# Nanobody design against a bacterial carrier domain-containing protein

Target, a bacterial carrier domain-containing protein: MRLAALPLTPNGKLDRKALPAPDDSAASSQPFEAPCGEVEERLARIWSELLDLPRVGRHDDFFALGGHSLLAVRLIERMRHEDLHADVASIFTAVSLAELARATTRLKEILL

Starting nanobody binder, numbered sequentially along its chain: EVQLQASGGGFVQPGGSLRLSCAASGYPIEYLDVGWFRQAPGKEREFVSAIGGVRRPGTYYADSVKGRFTISRDNSKNTVYLQMNSLRAEDTATYYCAPTYKDSGGNWASEDAYWGQGTQVTVSS

A model of the two together, with the target as the first chain:
């Protein structure tokens, strides 16, 4: 059977919300730190929605969290919808939310 | 805003060759994982081949096309190609290119918004 939908399997066995939390000792080199500032907070919300995660920390890497090139296309589209701009290269080279945020510009000219 | 447009289909005799093109606009092709899929009338769309972008280098093929089809990318033309050799009647289908990913089951997939119109390949004696 070929999947006709997004990467959720028929039984929801890969529903990330239903998975048990990872053992903190298994992830010990990357403790959670909350997003800092408006750009990081907006990016964290977008990432969490696209990746279907309950939260995203400022040191998380989009691709390490399960991102891939198609989700990166959607990330760019979502960012533009919220008046956030970053070069495509920056999205693929940033190793963390915070790094992407530093390469992201708010469009100051967005007025009525 | 990313759009991938498949072209290059046509009529060909068994044993013949065609080259399909997948031209990208609005996004540099070098960053995309791009897949070719096909659908014959009355059948489900199936994976044919994929080429990974900078974060997932490599080429991938369905077993049914290995050794006959070759996928490649030309970044200067923002285009992915599928060279199809030794064509058979069972290769007759509409071919689609789309940005792709491996789902959690290990299968190549895409999203409905990106399938486009496709290009028809007909292999007939």
């Amino acid at each position: 059977m070929r999947l006709a939908a997004l990467p959720l399997t028929p039984n929801g066995k890969l529903d990330r919300k239903a998975l048990p939390a990872p053992d903190d000792s298994a992830a010990s080199s990357q403790p959670f730190e909350a997003p800092c500032g408006e750009v990081e907070e907006r990016l964290a919300r977008i990432w969490s929605e696209l990746l279907d995660l309950p939260r995203v920390g400022r040191h998380d890497d989009f691709f390490a969290l399960g991102g891939h090139s198609l989700l990166a296309v959607r990330l760019i589209e979502r960012m533009r919808h919220e008046d956030l701009h970053a070069d495509v290269a920056s999205i693929f080279t940033a190793v963390s939310l915070a790094e992407l945020a530093r390469a992201t510009t708010r469009l100051k000219e967005i007025l009525l | 805003e990313v759009q991938l447009q498949a072209s290059g289909g046509g009529f060909v005799q068994p044993g013949g060759s065609l080259r399909l093109s997948c031209a990208a606009s609005g996004y540099p092709i070098e960053y995309l994982d791009v897949g070719w899929f096909r659908q014959a009338p009355g059948k489900e769309r199936e994976f044919v081949s994929a080429i990974g972008g900078v974060r997932r280098p490599g080429t991938y093929y369905a077993d049914s096309v290995k050794g006959r089809f070759t996928i490649s990318r030309d970044n200067s033309k923002n285009t992915v190609y599928l060279q199809m050799n030794s064509l058979r009647a069972e290769d007759t289908a509409t071919y689609y290119c789309a940005p792709t990913y491996k789902d959690s089951g290990g299968n190549w997939a895409s999203e409905d918004a990106y399938w486009g119109q496709g290009t028809q390949v007909t292999v007939s004696s």

All structures and binding outcomes here are predictions from modelled complexes, not measurements.

## CDR3 at the target's Leu70

Round 1, P99R/G105A, leaves the binder's predicted hold on the target far looser than that of the template, the best design so far and for now the starting one. In CDR3, Pro99 rests against the target's Leu70, while Gly105 makes no lasting contact. The edited binder cannot be placed with confidence, so its contacts are unknown. A long, charged arginine may be a poor substitute for a compact, rigid proline beside a leucine.

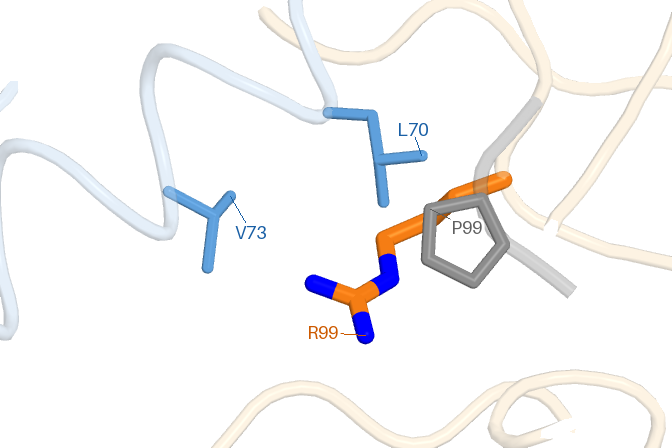
P99R beside the target's Leu70 and Val73, with the old side chain in gray, the new one in orange and target residues in blue. In every panel, a dashed line is a polar contact in that particular model; the discussion ignores those that don't recur across predictions.

For round 2, Y101F/G105A, predicted binding stays about level with the template, which is kept. Phe101 in CDR3 lies against the target's His68 and Leu70 just as Tyr101 does, so the hydroxyl appears dispensable. Ala105 stays off the target. Since G105A is tolerated here, P99R is the likelier cause of the loss in round 1.

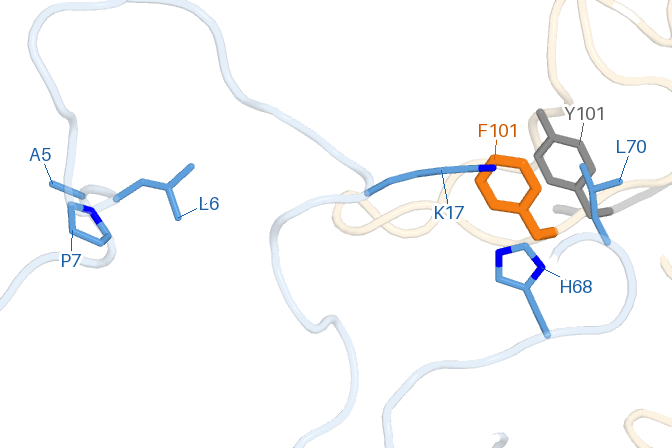
Y101F with the target's His68, Leu70 and nearby residues.

## CDR1 and CDR2 around the target's Ser69 and Val88

In round 3, D33S/S110D weakens predicted binding and is dropped. Ser33 in CDR1 keeps the hydrogen bond from its backbone to the target's Ser69. In CDR3, Asp110 loses the faint touch that Ser110 has on the target's Leu70. The binder's Pro99 also leaves Leu70, while its Tyr114 gains a hydrogen bond to the target's Glu77. Poorer cover of Leu70 may contribute, but the two edits cannot be judged separately.

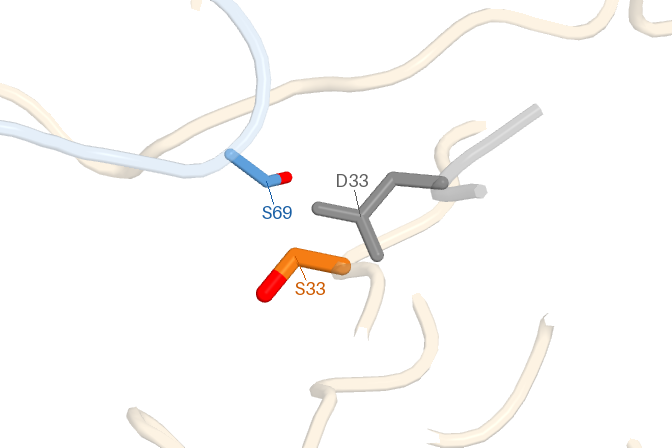
D33S next to the target's Ser69.

Round 4 puts R56G in the binder and leaves predicted binding roughly as it is, so the template stands. Neither arginine nor glycine at this CDR2 position is in steady contact with the target, which probably explains why a large, charged side chain can go with so little effect.

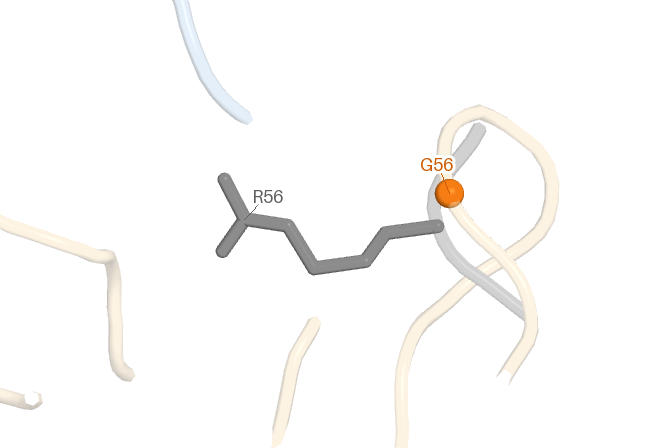
R56G, with no target residue close enough to be drawn.

Round 5, D33L, leaves the modelled hold much looser than the template's and is discarded. Leu33 still bonds to the target's Ser69 through its backbone, but the binder settles in a different pose. A backbone bond can survive a change of side chain, so its presence says little about fit. The likely problem is the exchange of a short carboxylate for a bulkier hydrophobic group beside a polar serine.

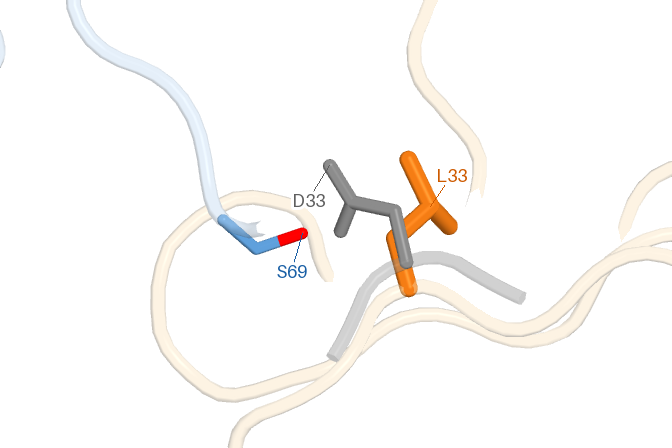
D33L next to the target's Ser69.

With round 6, Y27G/D112L, predicted binding deteriorates, and the template is unchanged. Tyr27 in CDR1 covers a hydrophobic patch formed by the target's Val73, Ile76 and Val88. Glycine has no side chain to do this, and the pose moves. Position 112 in CDR3 has no regular contact as either aspartate or leucine.

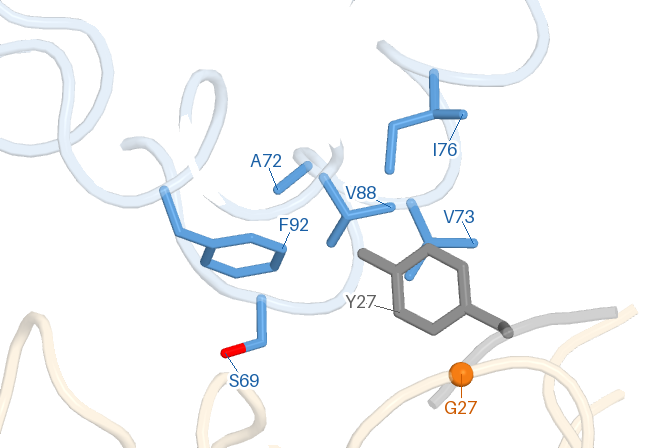
Y27G facing the target's Val73, Ile76, Val88 and their neighbors.

In round 7, Y27G alone weakens predicted binding and is set aside. Again the packing against the target's Val73, Ile76 and Val88 disappears. This edit is therefore enough to cause a loss without D112L, probably by uncovering nonpolar surface and perhaps by making the loop more flexible.

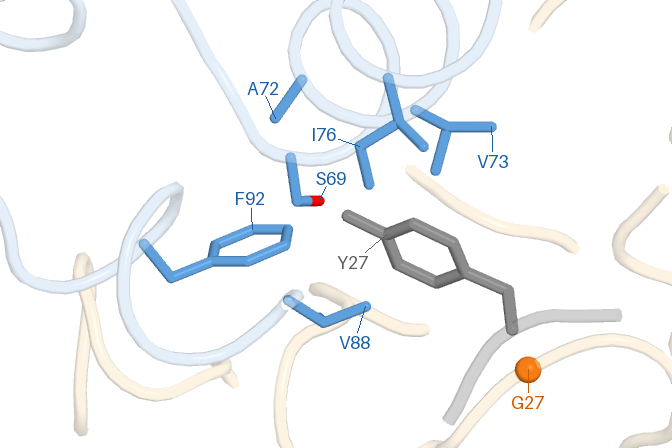
Y27G as a single edit, with the target's Val73, Ile76, Val88 and Phe92.

Round 8 brings D33N/D112E into the binder, lowers predicted binding and is not kept. Asn33 preserves the backbone bond to the target's Ser69, and Glu112, like Asp112, stays clear of the target, yet the pose shifts. Asparagine is nearly the shape of aspartate but uncharged, which hints that the charge at position 33 matters. The accompanying edit leaves that uncertain.

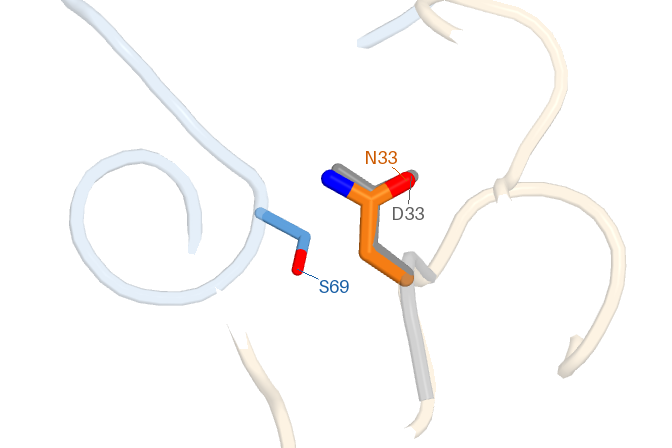
D33N by the target's Ser69, with the old binder laid onto the new pose.

Round 9, Y27L, makes the predicted hold tighter, and this design becomes the template. Leu27 keeps the tyrosine's contact with the target's Val88, gives up Val73 and Ile76, and reaches Phe92. Taken with the glycine result, this suggests that the position benefits from a hydrophobic side chain and that a smaller, branched one fits better than the phenol ring.

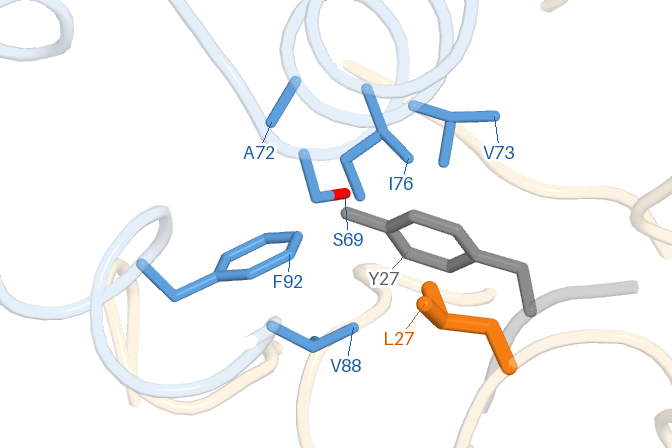
Y27L among the target's Val73, Ile76, Val88 and Phe92.

## The aromatic contacts and the target's Ser69

For round 10, Y101Q, predicted binding falls far below that of the new template, which stays. Gln101 still meets the target's His68 but loses Leu70, and the binder changes pose. Phenylalanine keeps both contacts in round 2, so a broad, nonpolar ring seems to be what spans these residues. A slender polar amide offers leucine little to pack against.

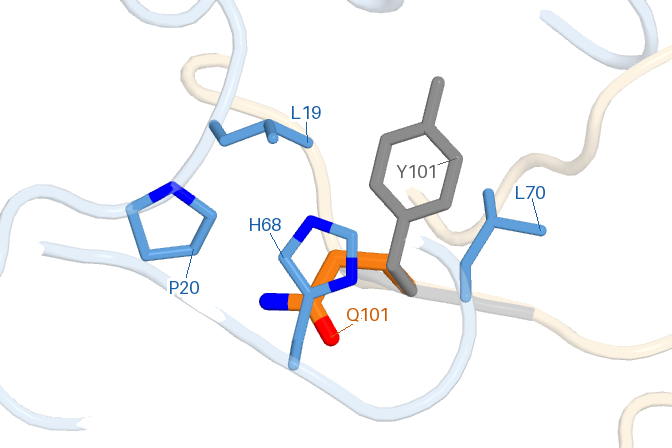
Y101Q near the target's His68 and Leu70, with the old binder laid onto the new pose.

In round 11, Y31R greatly weakens predicted binding and is dropped. In the template, Tyr31 of CDR1 lies across the target's Val88, Ala89 and Phe92, whereas Arg31 reaches only Ala89 and Phe92. The binder's Leu27 also lets go of Val88, and its Asp33 loses a hydrogen bond to the target's Ser69.

The binder's Pro28, Leu32 and Pro99 gain packing on the target's Val88, Phe92 and Val73 respectively, without making up the difference. A flexible, charged side chain probably suits this nonpolar surface poorly.

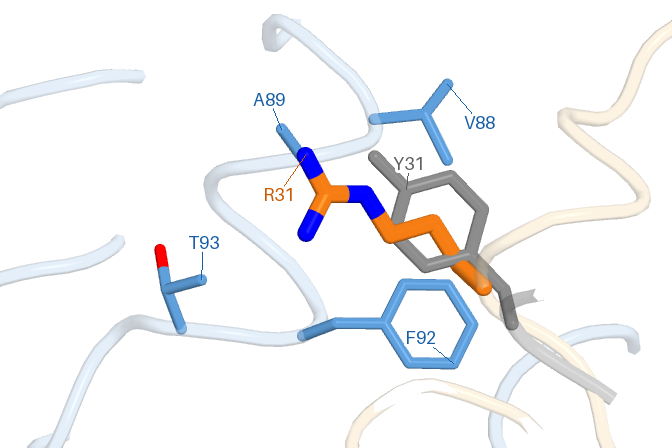
Y31R with the target's Val88, Ala89, Phe92 and Thr93.

Round 12 places Y31I in the binder, sharply reduces predicted binding and is discarded. Ile31 touches the target's Val88 and Phe92 but misses Ala89. The Leu27 and Asp33 contacts lost in round 11 go again, as does the salt bridge from the binder's Arg55 to the target's Asp61.

New contacts form from the binder's Val2, Gly26 backbone and Pro28 to the target's Glu77, Arg80 and Val88 respectively. Even so, hydrophobicity alone seems insufficient at position 31, where a flat ring may be needed.

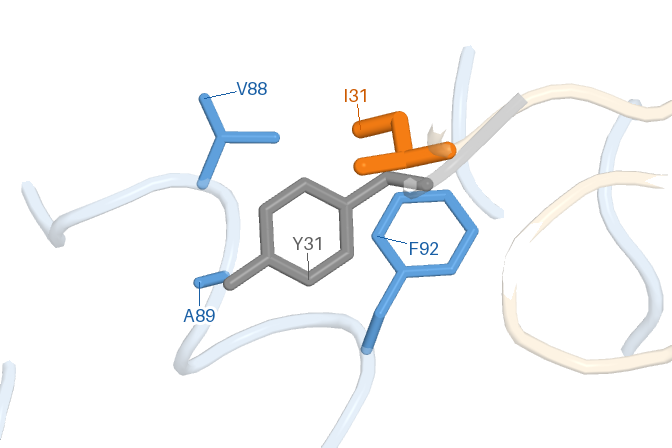
Y31I with the target's Val88, Ala89 and Phe92.

Round 13, D33T, leaves the predicted hold far looser, so the template remains. In this template Asp33 bonds to the target's Ser69 through its side chain as well as its backbone, and Thr33 keeps only the backbone bond. Serine, leucine, asparagine and threonine all remove the carboxylate, and every design carrying one fares worse. That points to aspartate's combination of charge and shape, although only leucine and threonine are tested alone.

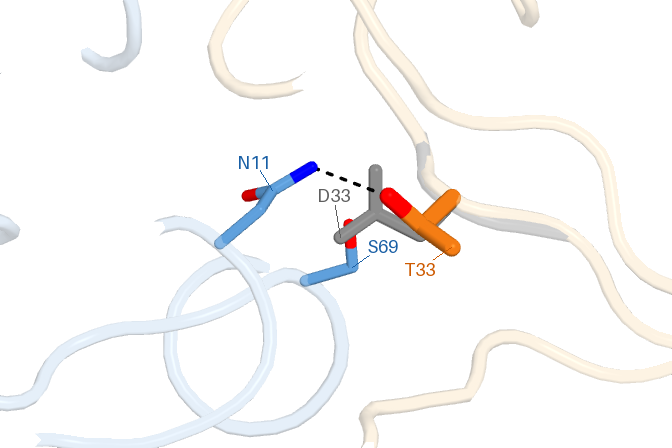
D33T near the target's Asn11 and Ser69, with the old binder laid onto the new pose.

With round 14, Y31F/A113K, predicted binding improves, and both edits enter the template. Phe31 keeps the tyrosine's contacts with the target's Val88, Ala89 and Phe92, without bringing a hydroxyl to that nonpolar patch. In CDR3, Ala113 has no steady partner, while Lys113 just reaches the target's oppositely charged Glu77. Either edit could help, and this round cannot assign the credit.

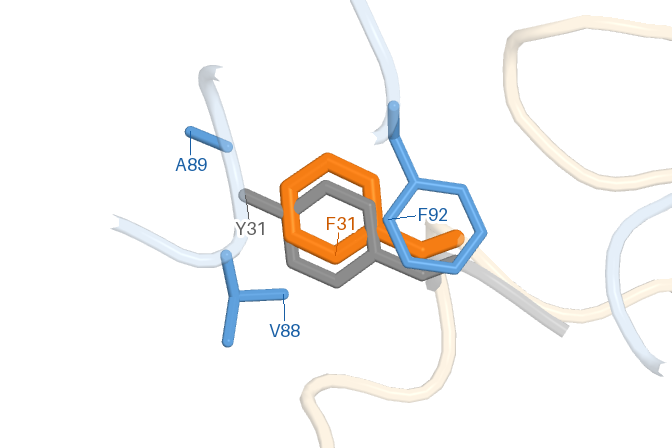
Y31F against the target's Val88, Ala89 and Phe92.

In round 15, F31L weakens predicted binding and is not carried forward. Like isoleucine, Leu31 meets the target's Val88 and Phe92 but not Ala89. The binder's Leu27 loses Val88, and its Arg55 loses a hydrogen bond to the backbone of the target's Ala94. Of the residues tried at position 31, only the aromatic ones span the whole patch, which probably explains their advantage.

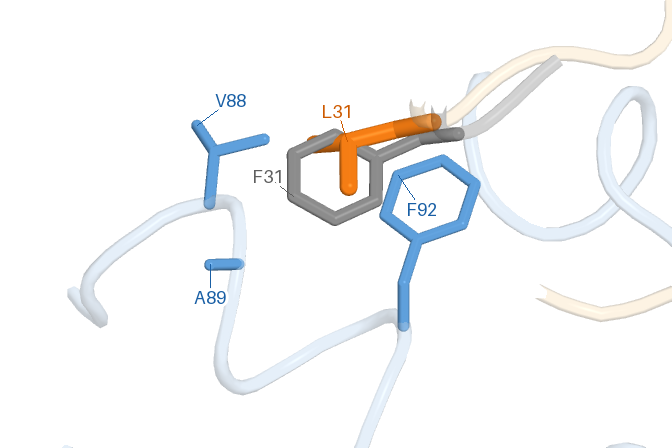
F31L against the target's Val88, Ala89 and Phe92.

## Around the target's Leu70 and Val73

Round 16 introduces Y101F by itself and leaves predicted binding about the same, so the template keeps tyrosine. The pose moves, but Phe101 still packs against the target's His68 and Leu70. As in round 2, the ring appears to matter more than its hydroxyl.

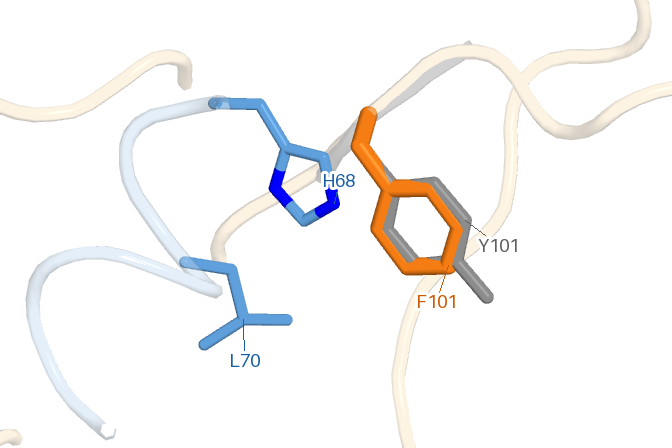
Y101F with the target's His68 and Leu70.

Round 17, S110T, leaves the predicted hold much as it was and is not adopted. Serine and threonine both only graze the target's Leu70. At this edge of the interface, the extra methyl group finds no appreciable new packing.

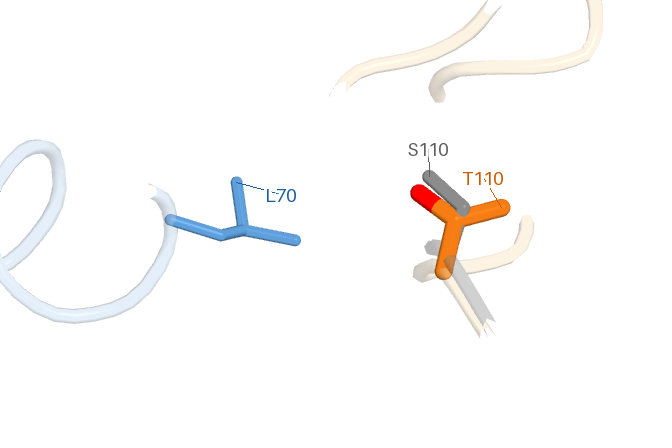
S110T near the target's Leu70.

For round 18, Y101H/S110R, predicted binding drops steeply, and the template stands. His101 packs against the target's His68 and gains a hydrogen bond to it, but loses Leu70. Arg110 also gives up the serine's light touch on Leu70. The edits are not separated, but the result echoes Y101Q: a more polar residue at position 101 keeps His68 while leaving the leucine less covered.

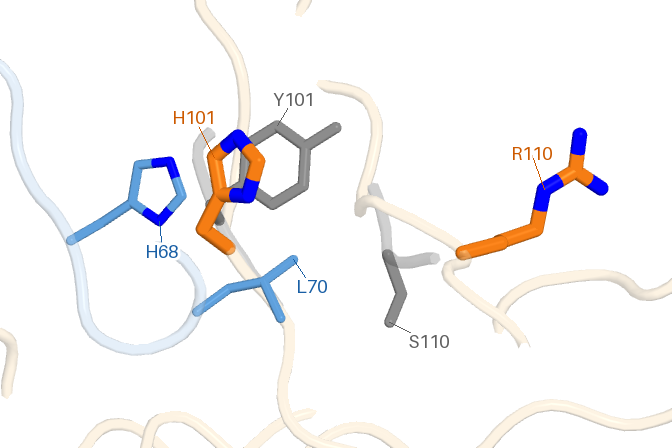
Y101H/S110R with the target's His68 and Leu70.

In round 19, L32I strengthens predicted binding and is taken into the template. Leu32 in CDR1 only brushes the target's Ser69 and Val73, while Ile32 packs against Val73 and Phe92 in a shifted pose. The binder's Val2 gains packing and a backbone hydrogen bond with the target's Glu77, and the backbone of its Gly26 bonds to the target's Arg80.

In exchange, the binder's Leu27 leaves Val88 and Phe92, and its Asp33 loses the side-chain bond to Ser69, so that bond alone is unlikely to explain the preference for aspartate. Isoleucine branches closer to the backbone than leucine, which may seat the loop better on the hydrophobic surface.

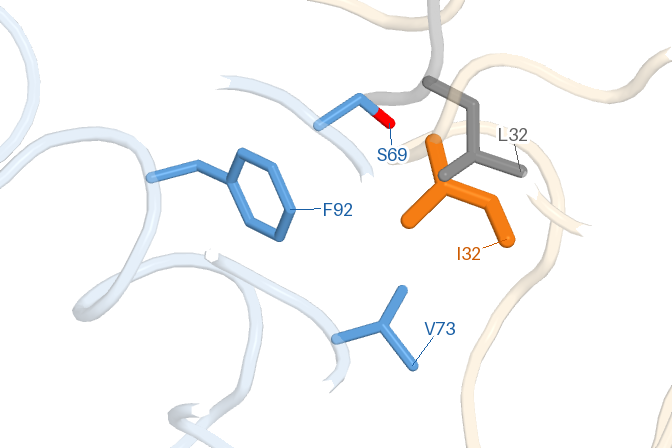
L32I with the target's Ser69, Val73 and Phe92.

## The resulting interface

The best design carries Y27L/Y31F/L32I/A113K. It is predicted to bind far better than the starting nanobody, and its interface is modelled with confidence.

Final sequence: EVQLQASGGGFVQPGGSLRLSCAASGLPIEFIDVGWFRQAPGKEREFVSAIGGVRRPGTYYADSVKGRFTISRDNSKNTVYLQMNSLRAEDTATYYCAPTYKDSGGNWASEDKYWGQGTQVTVSS

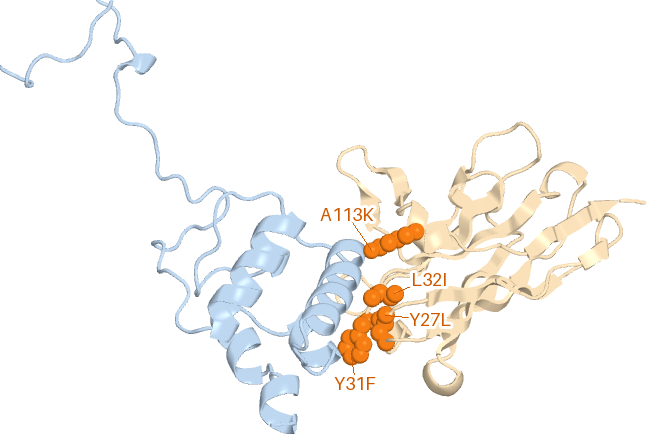
The whole final complex, with the target in pale blue, the binder in pale orange and side chains that differ from the start as orange spheres.

## What the target wants from a binder

The predictions favor nonpolar cover of the target's Val73, Val88, Ala89 and Phe92. In the binder, that means an aromatic ring at position 31 and isoleucine at 32, with Pro28, Val54 and Arg55 packing alongside. Leucine is the best residue tried at 27, although it has no steady contact in the final pose.

At the target's His68 and Leu70, the predictions favor tyrosine or phenylalanine at binder position 101, with Pro99, Glu111 and Tyr114 also covering the leucine. Beside the target's Ser69, they favor aspartate at 33 over every replacement tried.

Polar contacts complete the final model. The binder's Glu111 forms a salt bridge with the target's Arg74, and its Lys113 forms one with Glu77, which also bonds to the binder's Tyr114 and Val2 backbone. The binder's Gly26 backbone bonds to the target's Arg80. None of these pairings is tested in isolation.

The predictions argue against glycine at binder position 27, aliphatic or charged residues at 31, glutamine at 101, and probably histidine at 101 or arginine at 99. The edits R56G, G105A and S110T, at or beyond the rim of the interface, appear to make little difference.